Student: The target is the VWFA domain of human calcium-activated chloride channel regulator 2: VVCLVLDVSSKMAEADRLLQLQQAAEFYLMQIVEIHTFVGIASFDSKGEIRAQLHQINSNDDRKLLVSYLPTTVSAKTDISICSGLKKGFEVVEKLNGKAYGSVMILVTSGDDKLLGNCLPTVLSSGSTIHSIALGSSAAPNLEELSRLTGGLKFFVPDISNSNSMIDAFSRI

The starting design is a 63-residue minibinder: MSTSYQISLILFKLAIVLIADKSAHGGSEEERKERKERRKRLMEDLLKEWEEKRKELEKEEKQ

Computed backbone of the complex, before any changes:
Amino acid sequence: VVCLVLDVSSKMAEADRLLQLQQAAEFYLMQIVEIHTFVGIASFDSKGEIRAQLHQINSNDDRKLLVSYLPTTVSAKTDISICSGLKKGFEVVEKLNGKAYGSVMILVTSGDDKLLGNCLPTVLSSGSTIHSIALGSSAAPNLEELSRLTGGLKFFVPDISNSNSMIDAFSRI
Amino acid sequence: MSTSYQISLILFKLAIVLIADKSAHGGSEEERKERKERRKRLMEDLLKEWEEKRKELEKEEKQ
């Protein structure tokens, strides 16, 4: 059971980040996620939103349906609340069997969130694994710590303008 | 889309493949082996594409 938890704040308009997110999430949904997986989609800026309840992937049509729920516009809000996005992600995956235990969150964000501590006890007790992908030009230490504590992977995808970007992205694994 | 954008997208895709590979998945030993080989080939293709785009970017920066 997987939920995409996607930043739609106004920062996602910078460097074509929303377009990049659309293309990468489509890549995940169409080519990577395994058949029979339950997948949902949540988004966030200062608040969380459920974009797609859980769908089991049994065909390419199911994959295309999930792609149709991906965000296509940024919000006007610059502030983000990762806790609000994760709360919606938990609401999505809990529909399957009442618990988030064993679920996977793929969190994509344009920045860090100093208020992640506000939901840290809930996230750690959920038994969910949080993988994080930070887009932009700066480190996201609170996000990285969340992934580490939940047993998830952490990645940084900078706004690339030079040849050393691969090293930076994978140095955060 | 710019070469810089394409390089960032490849990195994003690599992160996605690595996340999927770490996720627990069931299936027979044969299914797990096939999945592992598919992911290996995909990673190899993405790394090859990344290297080609990195070289292209270096040429553009010299101009």
């Amino acid at each position: 059971v997987v939920c995409l938890v996607l930043d739609v704040s106004s920062k996602m308009a910078e460097a074509d980040r929303l377009l990049q997110l659309q293309q990468a999430a489509e890549f995940y949904l169409m080519q990577i996620v395994e058949i029979h997986t339950f997948v949902g989609i949540a988004s966030f800026d200062s608040k969380g939103e459920i974009r797609a309840q859980l769908h089991q992937i049994n065909s390419n049509d199911d994959r295309k349906l999930l792609v149709s729920y991906l965000p296509t516009t940024v919000s006007a809000k610059t502030d983000i609340s990762i806790c609000s996005g994760l709360k919606k992600g938990f609401e999505v995956v809990e529909k399957l069997n009442g618990k988030a235990y064993g679920s996977v969150m793929i969190l994509v964000t344009s920045g860090d969130d100093k208020l992640l501590g506000n939901c840290l006890p809930t996230v750690l007790s959920s038994g969910s694994t949080i993988h994080s992908i930070a887009l932009g030009s700066s480190a996201a230490p609170n996000l990285e710590e969340l992934s580490r504590l939940t047993g998830g992977l952490k990645f940084f995808v900078p706004d690339i303008s030079n040849s050393n970007s691969m090293i930076d992205a994978f140095s955060r694994i | 889309m710019s070469t810089s954008y394409q390089i960032s997208l490849i990195l994003f895709k690599l992160a996605i493949v690595l996340i999927a590979d770490k996720s627990a998945h069931g299936g027979s030993e044969e299914e797990r082996k096939e999945r592992k080989e598919r992911r290996k080939r995909l990673m190899e293709d993405l790394l090859k594409e990344w290297e080609e785009k990195r070289k292209e970017l270096e040429k553009e920066e010299k101009q």

Where do they meet?

Tutor: The binder's first helix lies in a largely hydrophobic groove, between a target helix carrying Q20, A24 and F27 and strands carrying I133, F155 and V157. Its second helix reaches target E34 and M166. All structures and binding effects here come from computation, not measurement. Each variant is compared with the template, the best design so far. Substituted residues are always the binder's, and the partners they touch are the target's.

Student: Take A15M, R38E and L42W. Binder A15 touches I133 and F155, R38 forms a salt bridge with E34, and L42 meets F27. Does this hurt or help binding?

Tutor: It is predicted to hurt. M15 adds V157 and W42 adds Q31 and I32, but E38 has no steady partner. Placing an acid near target E34 may cost more than the added bulk returns.

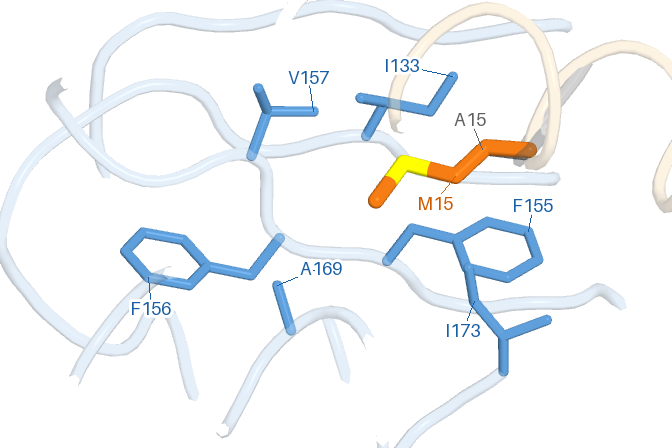
A15M, with the old side chain gray, the new one orange, and target residues including I133, F155 and V157 blue. Throughout, dashed lines are the polar contacts of just the one model drawn; some don't hold up in repeat predictions, and the text doesn't count them.

Student: How do F12K and R35Y change binding? F12 sits among Q20, L21, A24, V108, I133, L135 and V157, while R35 touches E34.

Tutor: They severely erode predicted binding, leaving no reliable placement for the binder. A likely cause is the cost of burying lysine's charge in a greasy pocket.

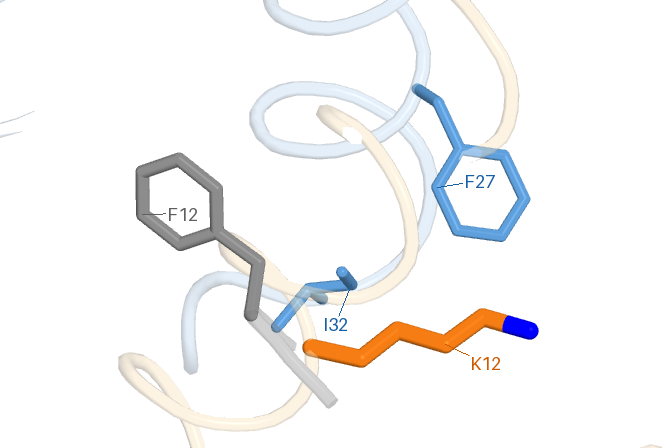
F12K, with the old binder laid onto the new pose, near target F27 and I32.

Student: Are L9N, A20M and L42I beneficial, detrimental or neutral? L9 rests against Q23 and A24, A20 grazes I32, and L42 meets F27.

Tutor: Strongly detrimental, by prediction. N9 hydrogen-bonds to Q23, M20 reaches I32, V33 and E34, and I42 adds I32. These contacts don't explain so large a loss.

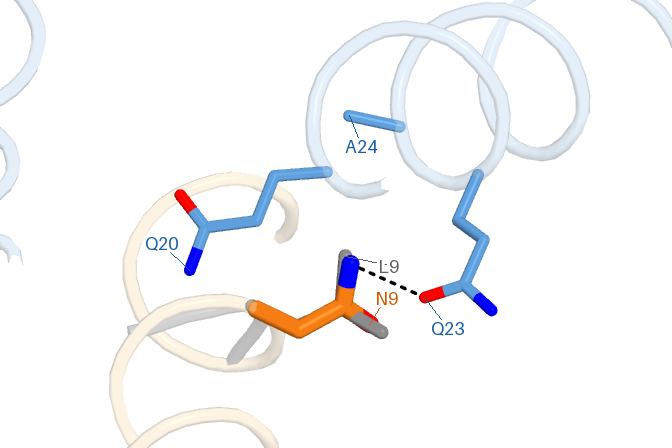
L9N beside target Q20, Q23 and A24.

Student: L11 touches S165 and M166, and K13 lies against F27. Is L11F with K13Y an improvement?

Tutor: No, a predicted regression. F11 spreads across F156, V157, M166, A169 and F170, and Y13 adds A24. However, binder L9 loses A24 and binder A15 loses I133, so the rings may shift the helix in its groove.

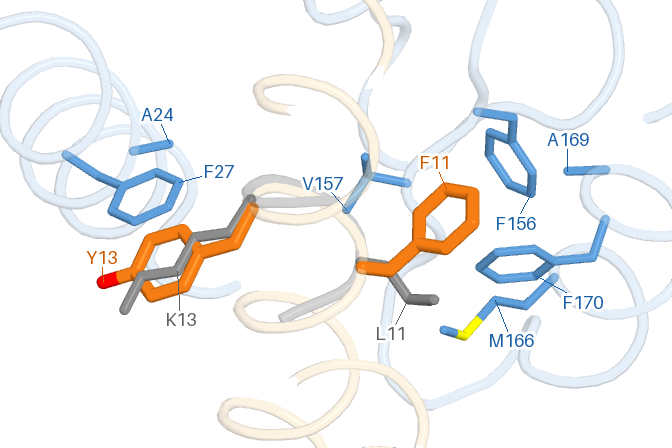
L11F and K13Y with target A24, F27, F156 and M166.

Student: Does L11F hurt or help alongside A15M and L57R? Binder L11 meets S165 and M166, binder A15 meets I133 and F155, and L57 has no steady partner.

Tutor: It hurts in the model. F11 and R57 only brush the target, M15 trades I133 for V157, and binder S8 loses its backbone partner, P158. Bulk facing the strands may disturb the fit.

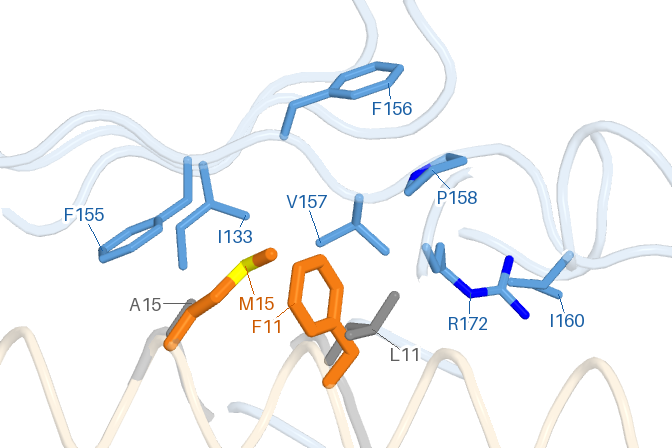
L11F and A15M near target I133, F155 and V157.

Student: What do S4W, S8L and W50L do? S4 grazes I160 and S161, S8 hydrogen-bonds to the P158 backbone, and W50 touches M166.

Tutor: They leave predicted binding about as it is. W4 meets I160 and I167, L8 lies along P158 through I160, and L50 meets S171. New nonpolar contact may offset the lost hydrogen bond.

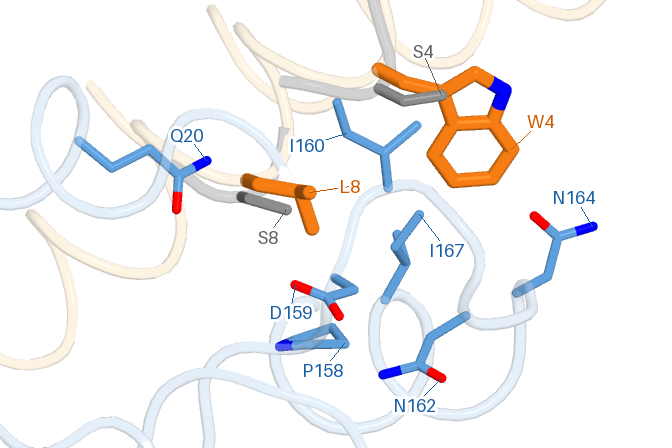
S8L and S4W beside target P158, D159, I160 and I167.

Student: Which label fits S8F, L11S and K13W? S8 bonds to the P158 backbone, L11 touches S165 and M166, and K13 meets F27.

Tutor: Highly detrimental, with no dependable binding pose predicted. Adding large rings while removing a hydrophobic side chain may spoil the fit, though the effects cannot be separated.

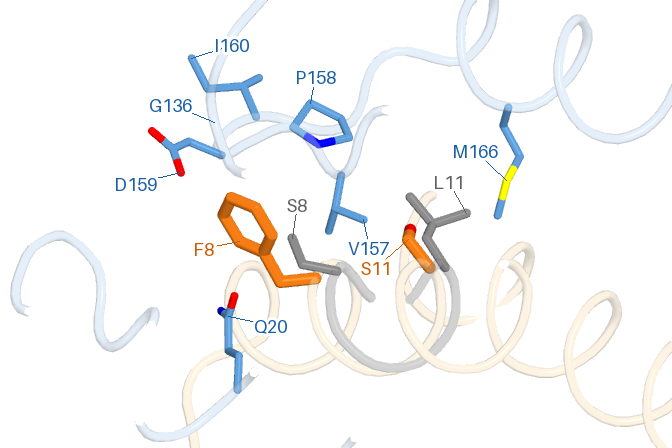
S8F and L11S with target V157, P158 and M166.

Student: Do L9Q and F12I improve binding? L9 touches Q23 and A24, and F12 fills the pocket between the target's helix and strands.

Tutor: No, predicted binding is neither better nor worse. Q9 hydrogen-bonds to the Q20 backbone, and I12 keeps Q20, A24, L135 and V157. The pocket apparently accepts a smaller hydrophobic residue.

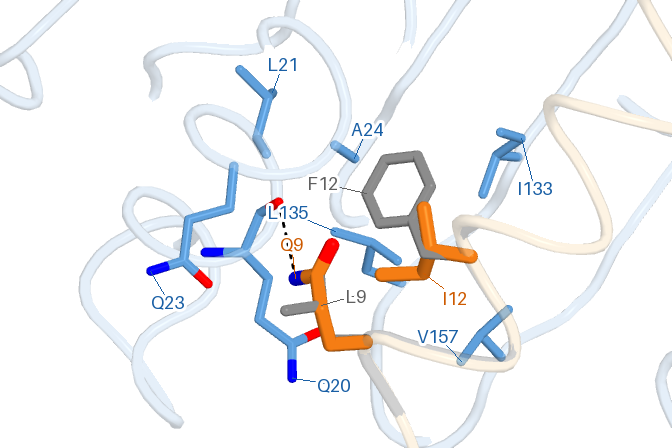
F12I and L9Q among target Q20, A24, L135 and V157.

Student: Do L11V and K13V hurt or help? Again, L11 contacts S165 and M166, and K13 contacts F27.

Tutor: They hurt predicted binding badly. V11 touches V157 and M166, and V13 touches A24 and F27, which hardly explains the drop. Valine branches close to the backbone and suits helices poorly, which might contribute.

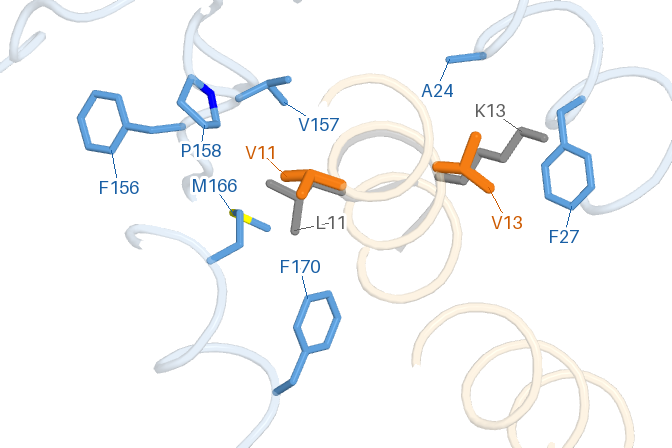
L11V and K13V near target A24, F27, V157 and M166.

Student: How do Y5Q and A20Y affect binding? Y5 lies against D16, L19 and Q20, hydrogen-bonding to Q23 and the Q20 backbone. A20 grazes I32.

Tutor: They boost predicted binding, and this variant replaces the start as the template. Q5 touches target A15 and D16 and has a backbone hydrogen bond with Q20. Y20 rests on I32 and hydrogen-bonds to E34. A better fit against either loop could account for the gain.

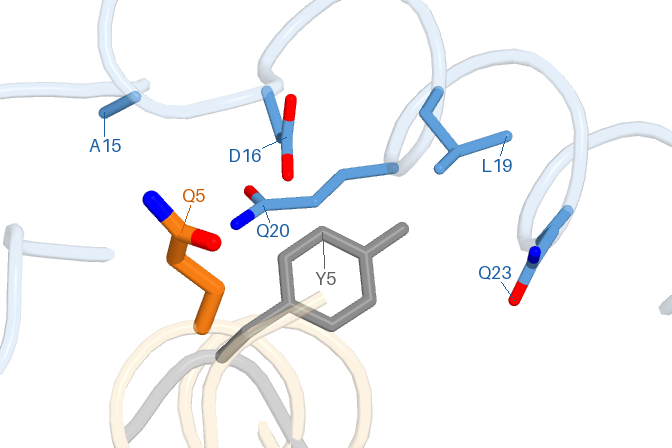
Y5Q beside target A15, D16 and Q20.

Student: How would you label Q5E, Y20A and K22A? Q5 and Y20 make the contacts just described, and K22 touches L153.

Tutor: Detrimental, by prediction. A20 only brushes I32, A22 keeps L153, and E5 puts its negative charge beside target D16. Repulsion between those acids is a plausible cause.

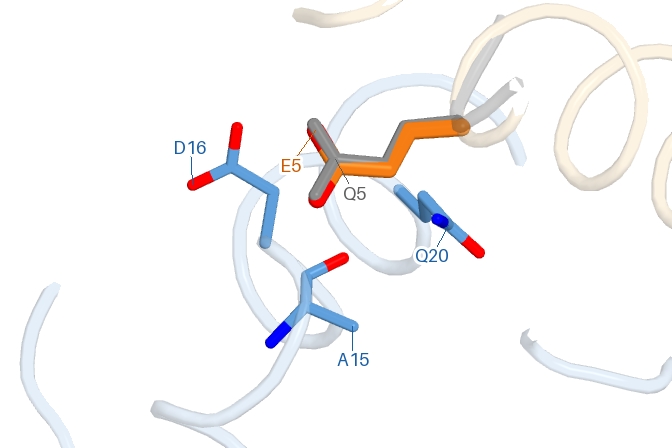
Q5E with target A15, D16 and Q20.

Student: M1 touches D16, L19 and Q20, I7 touches I160 and M166, and R35 forms a salt bridge with E34. Are M1V, I7Y and R35K an improvement?

Tutor: No, a large predicted regression. The binder has no trustworthy pose, so there are no contacts to identify the cause.

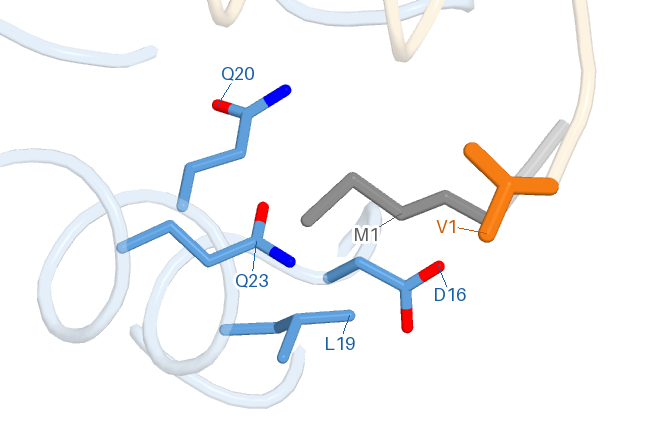
M1V near target D16, L19 and Q20.

Student: Do S4K, K13Y and E58T hurt or help? S4 touches I160 and bonds to its backbone, K13 meets F27, and E58 grazes S163.

Tutor: They hurt greatly in the prediction, and the binder's placement becomes uncertain. Losing the serine's hydrogen bond or crowding target F27 might contribute.

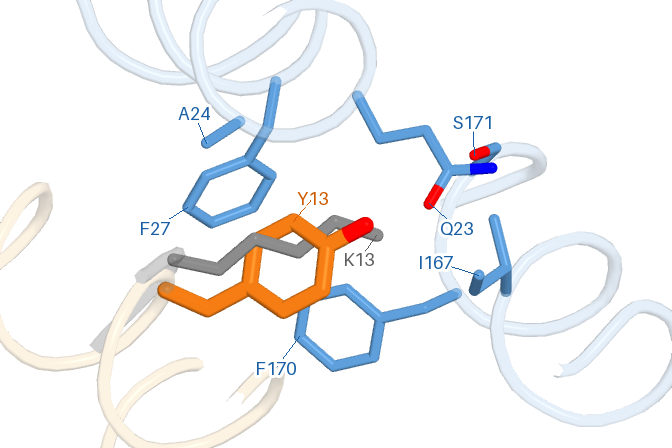
K13Y near target Q23, A24 and F27.

Student: How do I16L, Y20A and W50Y change binding? I16 touches A24, F27, Y28 and I32, Y20 engages I32 and E34, and W50 covers M166 and F170.

Tutor: They boost computed binding, and all three enter the template. L16 keeps A24 and Y28 and reaches I133, A20 only grazes I32, and Y50 keeps M166. Leucine may span the groove better, and tyrosine at 20 appears dispensable here.

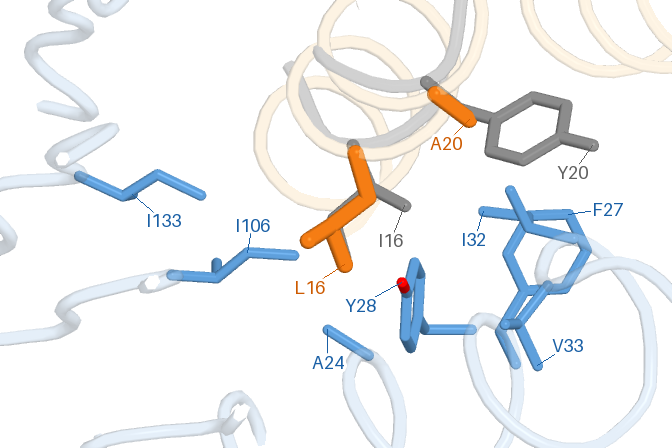
I16L and Y20A among target A24, Y28, I32 and I133.

Student: L18 touches F155 and F170, K22 touches H131 and L153, and R39 forms a salt bridge with E34. Are L18E, K22A and R39Y beneficial, detrimental or neutral?

Tutor: Slightly beneficial in the model, so this becomes the template. E18 keeps F155 and A22 keeps L153. Y39 leans on I32 and hydrogen-bonds to E34, while binder R38 gains a salt bridge with E34. That rearrangement may supply the small gain.

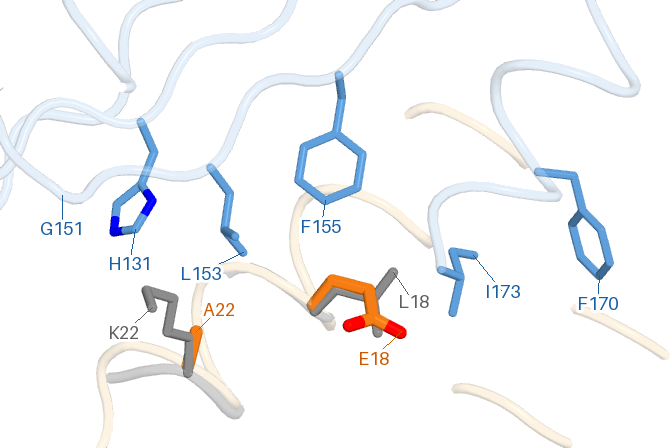
L18E and K22A beside target H131, L153, F155 and F170.

Student: Do M1R, Q5L and Y50I improve binding? M1 touches L19 and Q20, Q5 contacts D16 and Q20 and bonds to target A15's backbone, and Y50 meets M166.

Tutor: No, predicted binding regresses. R1 has no steady partner, L5 loses target A15, and I50 moves to F170. A looser hold at the binder's N-terminus may be responsible.

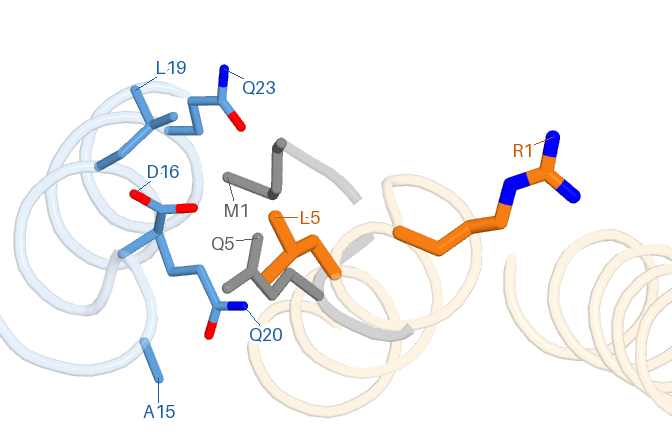
Q5L and M1R with target A15, D16, L19 and Q20.

Student: Do Q5N, F12S and K13I hurt or help? Q5 bonds to target A15's backbone, F12 fills its pocket, and K13 touches A24 and F27.

Tutor: They are predicted to hurt. N5 hydrogen-bonds to D16, S12 hydrogen-bonds to Q20, and I13 keeps both partners. The new bonds probably cannot repay leaving a hydrophobic pocket unfilled.

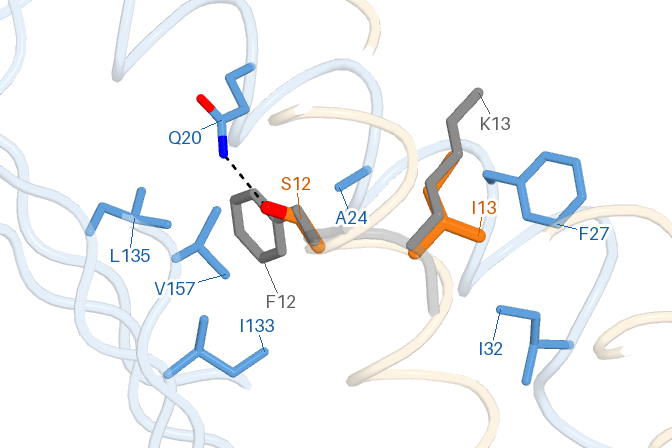
F12S and K13I among target Q20, A24, F27 and L135.

Student: What do S4Y, L9I and R35N do to binding? S4 touches I160, L9 touches Q20, Q23 and A24, and R35 meets E34.

Tutor: They leave computed binding about the same, and the template stays. Y4 keeps I160, I9 keeps Q20 and Q23, and N35 keeps E34. Retaining most partners may explain the tolerance.

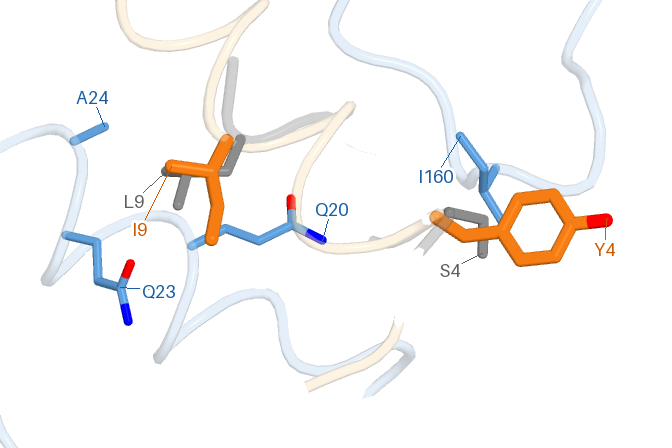
L9I and S4Y near target Q20, Q23 and I160.

Student: Which design is best overall?

Tutor: The template carrying Y5Q, I16L, L18E, K22A, R39Y and W50Y, with position 20 back at alanine: MSTSQQISLILFKLALVEIADASAHGGSEEERKERKERYKRLMEDLLKEYEEKRKELEKEEKQ

It is predicted to bind far better than the start, with a confidently modelled interface.

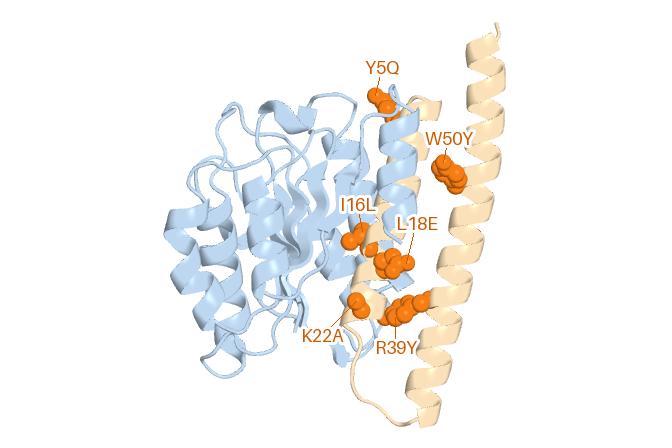
The final complex, with the target pale blue, the binder pale orange, and side chains that differ from the start as orange spheres.

Student: What does this target want from a binder?

Tutor: The predictions favor a hydrophobic stripe along the first helix: phenylalanine at 12 in the pocket, a small alanine at 15 against the strands, leucine at 16 across the groove, and isoleucine at 19 against target I106, I133 and F155. Around it, they favor neutral, polar glutamine at 5 beside target D16, arginine at 38 and tyrosine at 39 engaging target E34, and tyrosine at 50 on target M166.

Because substitutions come in groups, individual preferences remain inferences. Still, every variant replacing binder M1, L11 or K13 fares worse, so those are worth keeping. The predictions also argue against charged or small polar residues at 12, methionine at 15, and acids at 5 or 38, where the target is already acidic.